A phenylalanine on a surface loop is the landmark of this site, which also takes in a short helix, a strand with an accessible backbone and a cluster of aspartates. The target is a nucleotidyltransferase domain-containing protein from Bacteroidota, and the binder is a nanobody. Nothing was assayed; all structures and effects on binding are model predictions.

Target sequence: MKTNSLNKEKVIALIKQNKKKLVEFGVEEIGLFGSFAIGNETENSDVDILVNLNKNKKTFRIFLSPNYFLGRLFGKKVDLVTKQSLSSFIGSHILKSTIYVPFND

Starting nanobody: QVQLVESGGGLVQAGASLRLSCAASGSGAGARLKVLGWYRQAPGKQRELVAAIAPAFGLTNYADSVKGRFTISRDRAKNMVYLQMNSLKPEDTAVYYCNFKELREGSGENSWGQGTQVTVSS

The predicted pose of the binder on its target:
């Protein structure tokens, strides 16, 4: 019997509902990867989030605020990875497996 | 902070095998979103990737020059990374370095070992 209350669809919905706040944090793109994106998450799974941050909008501390905000939003630990930090080895795989959540505009 | 210690290097003849080990320790060594790698540097040359593993994604990557001869692996319980080097050639002679990179933003960990010499005589 499945007891998982958070899933891919709920993560995506929560992100969409909070787009304005995420843009305020400097988030230009956001996507879901890892176990939640594949649909094989467990109750102990972290939520793996890929972001593209506009570093010109705020100080370097903007990144810490999105992680804290998303963690509270999902009620789970969030592993935040920036697009800018990806190497060529792992970057192509993460980018291929990421479900991007569209921002209007 | 992650500390890396390589071992297993030495002098061998062409065609031989050698297994390198890398022990990872310290705060952060158990991070889930990471890339573990072996690099090598021959005298007068740039350091180059030999093999990498990203455990959370089930991915490995190899330099073309070592595909089919070298295998990267790990022992999760012991925080060990291995490089099995078969059919060694003189052009494999180099100092081999272990590398640990955490992918999660805010952590910033990118650690190197001190290296172990591999010399392959013809």
């Amino acid at each position: 019997m499945k007891t998982n209350s958070l899933n891919k669809e709920k993560v995506i919905a929560l992100i969409k509902q909070n787009k304005k706040k995420l843009v305020e944090f400097g988030v230009e793109e956001i996507g879901l990867f890892g176990s939640f994106a594949i649909g094989n998450e467990t109750e102990n799974s972290d939520v793996d989030i890929l972001v593209n941050l506009n570093k010109n909008k705020k100080t370097f501390r903007i990144f810490l605020s999105p992680n804290y905000f998303l963690g509270r939003l999902f009620g789970k630990k969030v592993d935040l990875v920036t697009k800018q930090s990806l190497s060529s080895f792992i970057g192509s795989h993460i980018l291929k497996s990421t479900i991007y959540v569209p921002f209007n505009d | 902070q992650v500390q890396l210690v390589e071992s297993g290097g030495g002098l061998v003849q062409a065609g031989a095998s050698l297994r390198l080990s890398c022990a990872a320790s310290g705060s952060g060594a158990g991070a889930r979103l990471k890339v573990l790698g072996w690099y090598r540097q021959a005298p007068g040359k740039q350091r180059e990737l030999v093999a990498a593993i990203a455990p959370a994604f089930g991915l490995t990557n190899y330099a073309d020059s070592v595909k089919g001869r070298f295998t990267i692996s790990r022992d999760r319980a012991k925080n060990m990374v291995y490089l099995q080097m078969n059919s060694l050639k003189p052009e494999d002679t180099a100092v081999y370095y272990c590398n640990f990179k955490e992918l999660r933003e805010g952590s910033g960990e990118n650690s190197w070992g001190q290296g172990t010499q591999v010399t392959v005589s013809s």

Numbering is sequential along each chain, not by an antibody scheme. At the start, CDR1's Arg32 forms salt bridges with target Asp46, Asp48 and Asp79. CDR2 covers target Phe89, Ile90, His93 and Ile94, while CDR3's Glu105 pairs backbone to backbone with target Leu80.

## Candidate 1: L59Y

If L59Y is introduced, the predicted verdict for binding is impairment. This CDR2 side chain keeps target His93 but moves from Phe89 to Ile90, and binder Ala54 and Leu103 lose their packing on that loop. The ring may be too bulky to fit without displacing other parts of the nanobody.

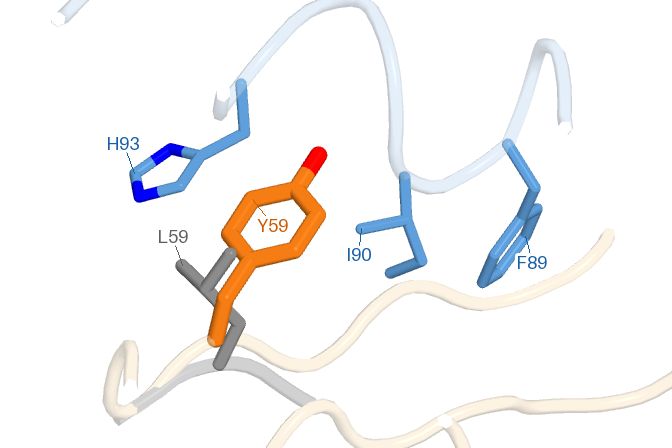
L59Y beside target Phe89, Ile90 and His93, with the old side chain gray, the new one orange and target residues blue. Here and below, any dashes link polar atoms that lie close in one sampled model; only those that persist from model to model count as bonds in the text.

## Candidate 2: V35I, L103V, E105R

Judged against the running best, still the starting design, this variant's modelled hold is looser. Binder Ile35 keeps the same partners, and Val103 adds target Val81 to Ile90. Arg105 loses the backbone hydrogen bond to target Leu80 and brings positive charge near target Arg61, making it the likeliest culprit, though it is not tested alone.

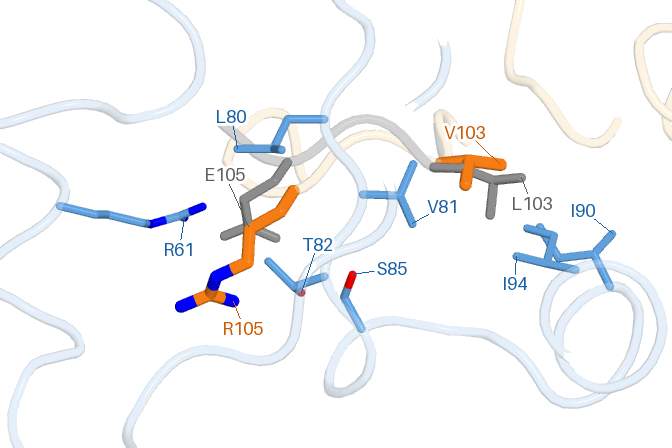
E105R and L103V with target Arg61, Leu80, Val81, Thr82 and Ile90.

## Candidate 3: K34P, L59V, E105Y

Basically, these mutations leave predicted binding about where it is. Binder position 34 has no steady contact either way, Val59 trades target Phe89 for Ile90, and Tyr105 keeps the backbone bond while adding packing on target Phe63 and Leu80. Elsewhere, contacts with the target's Phe89 loop are both gained and lost, perhaps cancelling out. The starting design stays.

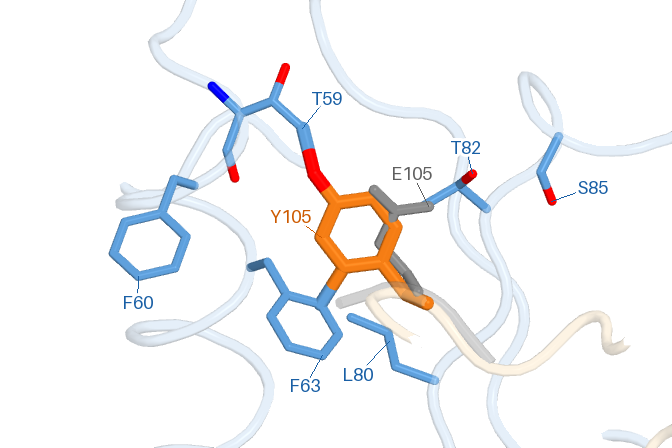
E105Y among target Phe60, Phe63, Leu80 and Thr82.

## Candidate 4: F57Y, E105D, G106S

With these mutations in place, the computed verdict is severe impairment. The model cannot place the variant reliably, so there are no new contacts to read. Binder Phe57 normally lies against target Phe33, Ile90 and Ile94, where a hydroxyl could be costly to bury, but either CDR3 mutation might also be responsible.

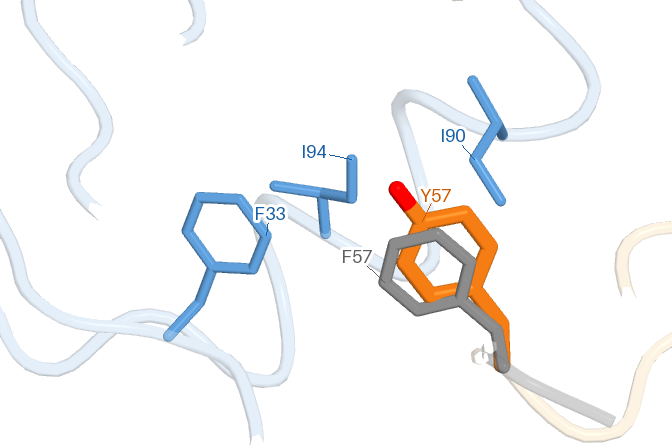
F57Y laid onto the earlier design's pose, near target Phe33, Ile90 and Ile94.

## Candidate 5: A54M, A56E, E105Y

Against the running best, this variant's predicted hold is firmer. Where binder Ala54 touches target Phe89, the longer methionine reaches Ile90 and Ile94; Glu56 finds no steady partner. Tyr105 retains the backbone bond and spreads over target Leu53, Phe60, Leu80 and Thr82, a mostly nonpolar surface that should suit a ring better than a carboxylate.

Binder Leu49 and Asn61 gain contacts with target Phe89 as Val35 and Leu59 leave it. Binder Phe57 loses target Ile90, and Leu103 gains target Leu86. Better hydrophobic coverage plausibly explains the result, though no single mutation can be credited. All three are carried forward in the new running best.

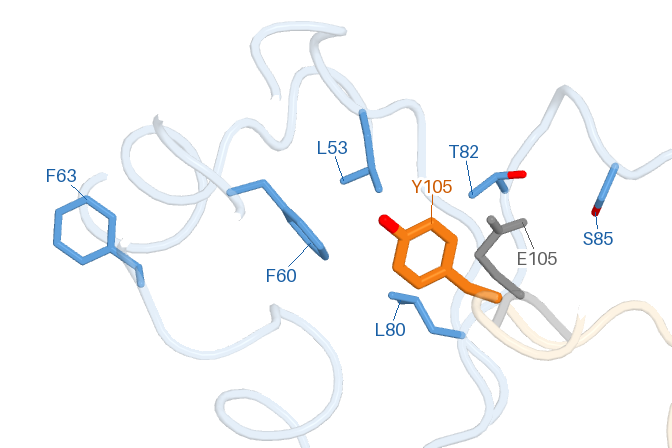
E105Y with target Leu53, Phe60, Phe63, Leu80 and Thr82.

## Candidate 6: F57I, T60L, Y105L

This set pushes predicted binding sharply downward. Binder Phe57 rests on target Phe33, Gly34 and Ile94, whereas isoleucine only grazes His93 and Ile94. Leu105 keeps the backbone bond but exchanges target Leu53 and Phe60 for Phe63, and Leu60 has no steady contact. Binder Met54 also loses target Ile90, and Glu56 nears the like-charged target Asp48. Removing both rings probably leaves the hydrophobic surfaces poorly covered.

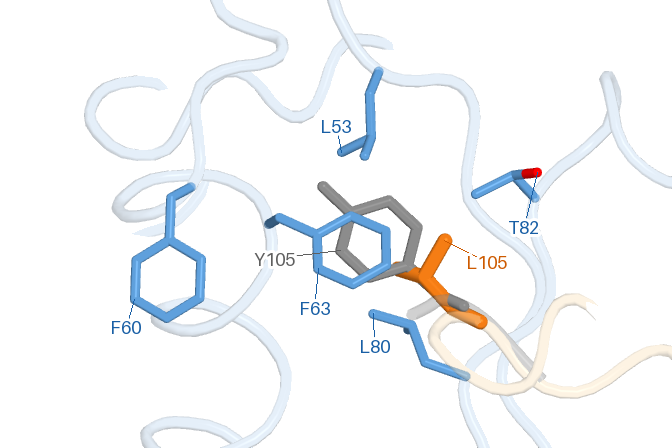
Y105L with target Leu53, Phe60, Phe63, Leu80 and Thr82.

## Candidate 7: R104N

If R104N is introduced, the expected verdict is essentially no change. Asparagine removes a positive charge near target Lys77 and adds a hydrogen bond to target Asp79 while still packing against it. That looks favorable, so the contacts do not explain the absence of a gain. Arg104 stays.

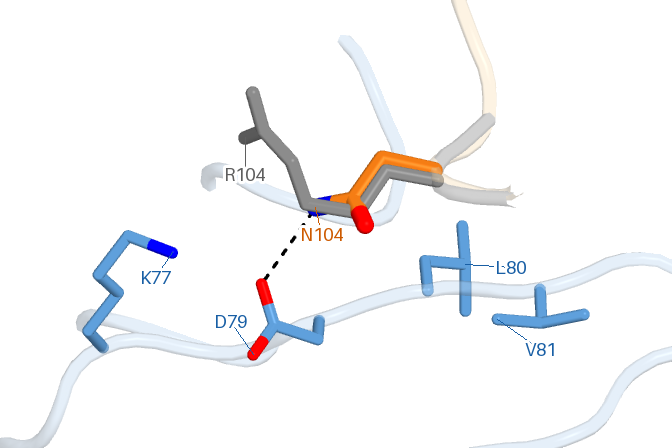
R104N near target Lys77, Asp79, Leu80 and Val81.

## Candidate 8: R32K, V35T, I53V

Compared with the running best, this variant has a much looser modelled grip. Lys32 bridges to target Asp48 and Asp79 but lets go of Asp46. Thr35 only brushes target Ile90, where valine sits snugly, and binder position 53 remains marginal. Weakening the charged and nonpolar contacts together may account for the size of the drop.

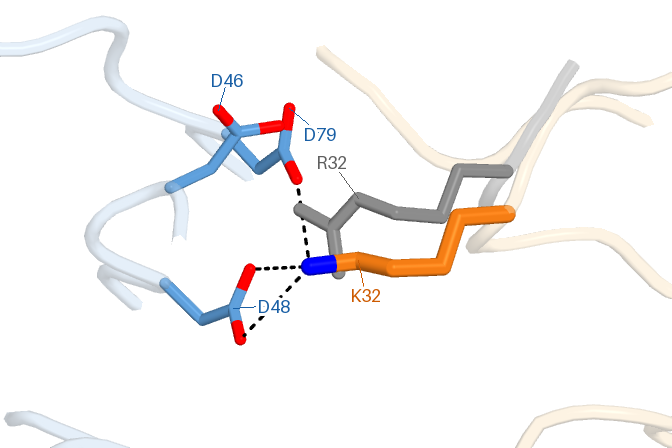
R32K facing target Asp46, Asp48 and Asp79.

## Candidate 9: L103W

Put simply, L103W moves predicted binding downward. The indole keeps leucine's partners, target Val81 and Leu86, and adds Ile90, Gly91 and Ile94. Those contacts do not explain a loss, although so large a ring may fit only with strain.

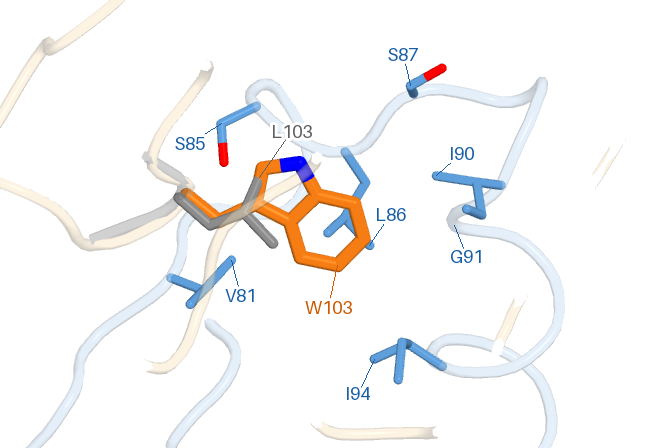
L103W among target Val81, Leu86, Ile90, Gly91 and Ile94.

## Candidate 10: L33E, F57L, L103R

Introduce these together and the model's verdict is severe impairment. No dependable pose emerges, but the earlier geometry suggests reasons. Glu33 would put an acid against target Asp79, Arg103 would put a charge on target Val81 and Leu86, and Leu57 would remove the ring lying on target Phe33.

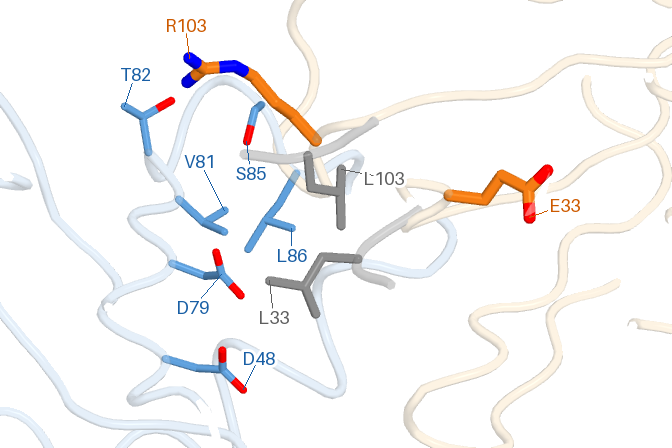
L103R and L33E laid onto the earlier design's pose, with target Asp48, Asp79, Val81 and Leu86.

## Candidate 11: T60Y, K101E, R104K

Judged against the running best, the predicted hold here is far looser. Again the model settles on no clear arrangement. Binder Lys101 donates a hydrogen bond to the backbone of target Ser85, which a glutamate side chain could not do, and Tyr60 adds bulk near target Ile90. Neither effect can be separated from that of Lys104.

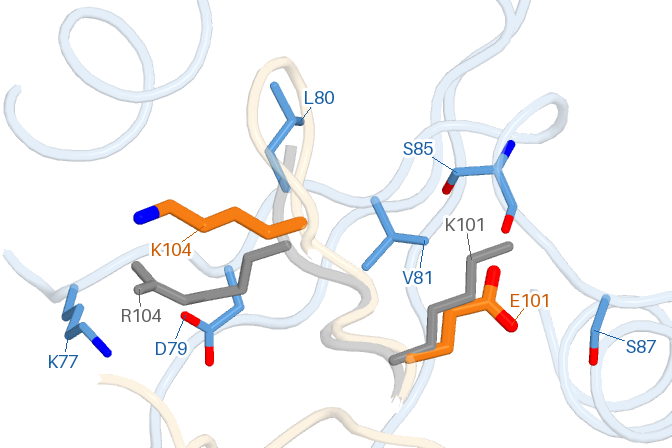
R104K and K101E with target Lys77, Asp79 and Ser85.

## Candidate 12: R32K, M54S, K101R

Basically, this combination drives computed binding steeply downward. Lys32 loses target Asp46, Ser54 retreats from target Ile90 and Ile94 to Phe89, and Arg101 gives up the hydrogen bond to target Ser85. Binder Phe57 gains some packing and Val35 switches partners, but the contacts that Leu49 and Asn61 acquired with target Phe89 disappear. The damage is probably shared.

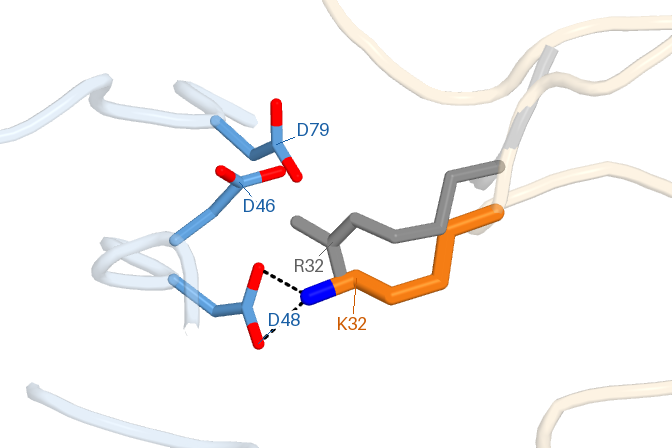
R32K beside target Asp46, Asp48 and Asp79.

## Candidate 13: R32K

If R32K is introduced alone, the predicted verdict is impairment. Lysine keeps the salt bridges to target Asp46, Asp48 and Asp79 here, yet no longer packs against Asp46, and binder Leu103 loses target Leu86. Charge alone seems insufficient: arginine's broad, flat guanidinium probably spans the cluster better. The larger drops in candidates 8 and 12 suggest that their other mutations also cost something.

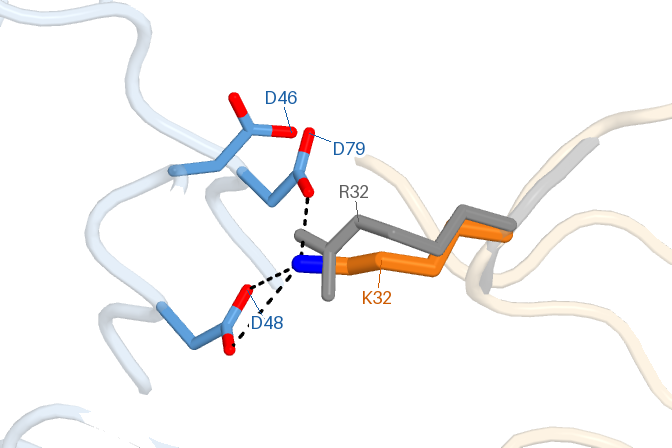
R32K alone, with target Asp46, Asp48 and Asp79.

## Candidate 14: R32H, A52Y, R104K

Next to the running best, this variant is expected to hold far more loosely. Without a trustworthy pose, the cause is uncertain. Histidine is short and mostly neutral, an unlikely substitute at the target's aspartates, and Tyr52 may not fit where alanine lies against target Phe89 and Ile90.

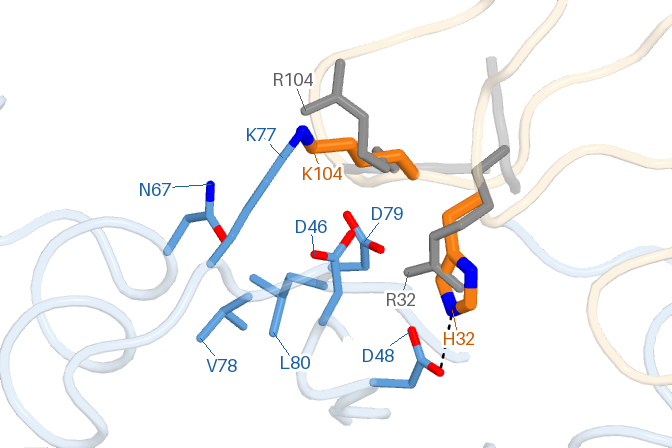
R104K and R32H with target Asp46, Asp48, Lys77 and Asp79.

## Candidate 15: L59V

On its own, L59V pushes predicted binding upward. Leucine and valine both contact target Ile90 and His93, so the partners do not explain the gain; the shorter side chain may simply fit more comfortably. Candidate 3 includes this mutation without a net benefit, so the accompanying residues appear to matter. Val59 joins the running best.

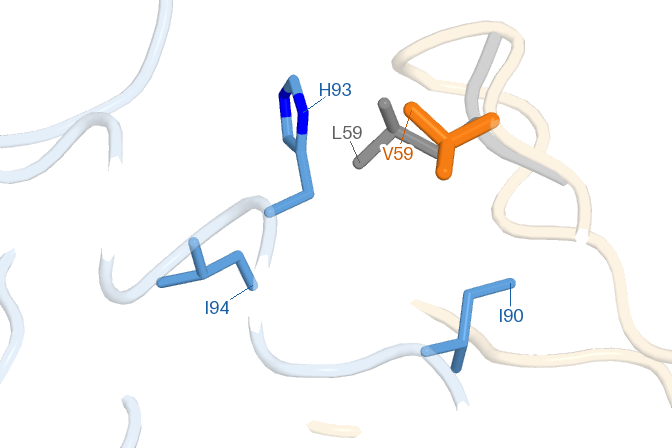
L59V against target Ile90, His93 and Ile94.

## Candidate 16: R104W

With R104W introduced, the computed verdict is severe impairment. Tryptophan removes the like charge near target Lys77, but abandons Asp79 and only skims Leu80 and Val81. Binder Val59 also loses target Ile90, suggesting that the bulky ring disturbs how the whole nanobody sits. The mutation is not kept.

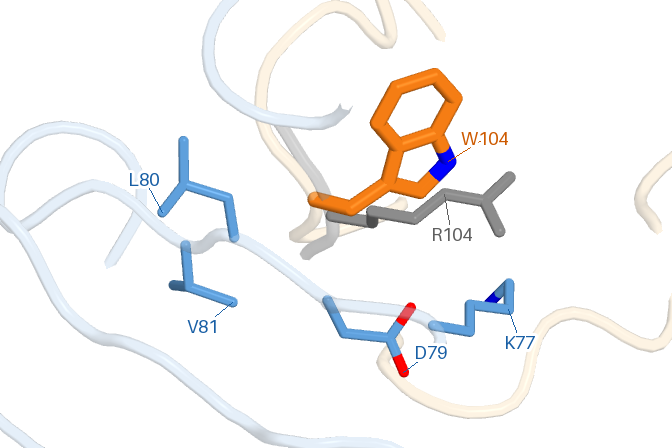
R104W near target Lys77, Asp79, Leu80 and Val81.

## The final design

The overall best is candidate 15, carrying A54M, A56E, L59V and E105Y. It is predicted to bind far better than the start, with moderate confidence in the modelled interface.

Final nanobody: QVQLVESGGGLVQAGASLRLSCAASGSGAGARLKVLGWYRQAPGKQRELVAAIMPEFGVTNYADSVKGRFTISRDRAKNMVYLQMNSLKPEDTAVYYCNFKELRYGSGENSWGQGTQVTVSS

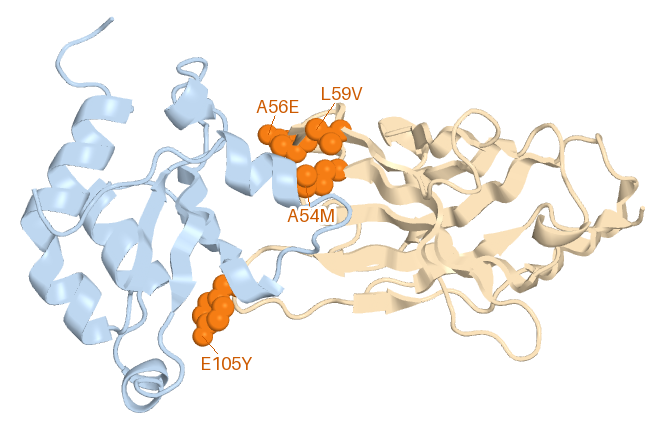
The whole final complex, with the target pale blue, the binder pale orange and side chains that differ from the start as orange spheres.

## What this target wants

The predictions favor arginine at binder position 32, facing target Asp46, Asp48 and Asp79; even lysine falls short. Over the target's Phe89 loop and adjoining helix, they favor a closely fitted hydrophobic surface of Val35, Leu49, Ala52, Met54, Phe57 and Val59, although only the preference for compact valine at 59 is isolated.

In CDR3, the favored design pairs position 105's backbone with target Leu80 and lays a tyrosine ring alongside, while Leu103 covers target Val81 and Leu86 and Lys101 bonds to the backbone of target Ser85. Position 104 accepts arginine or asparagine against target Asp79.

The predictions argue against large aromatics at binder positions 59, 103 and 104. More tentatively, since the evidence comes from combined mutations, they also discourage replacing Phe57, placing acids at 33 or 101, and adding positive charge at 103 or 105.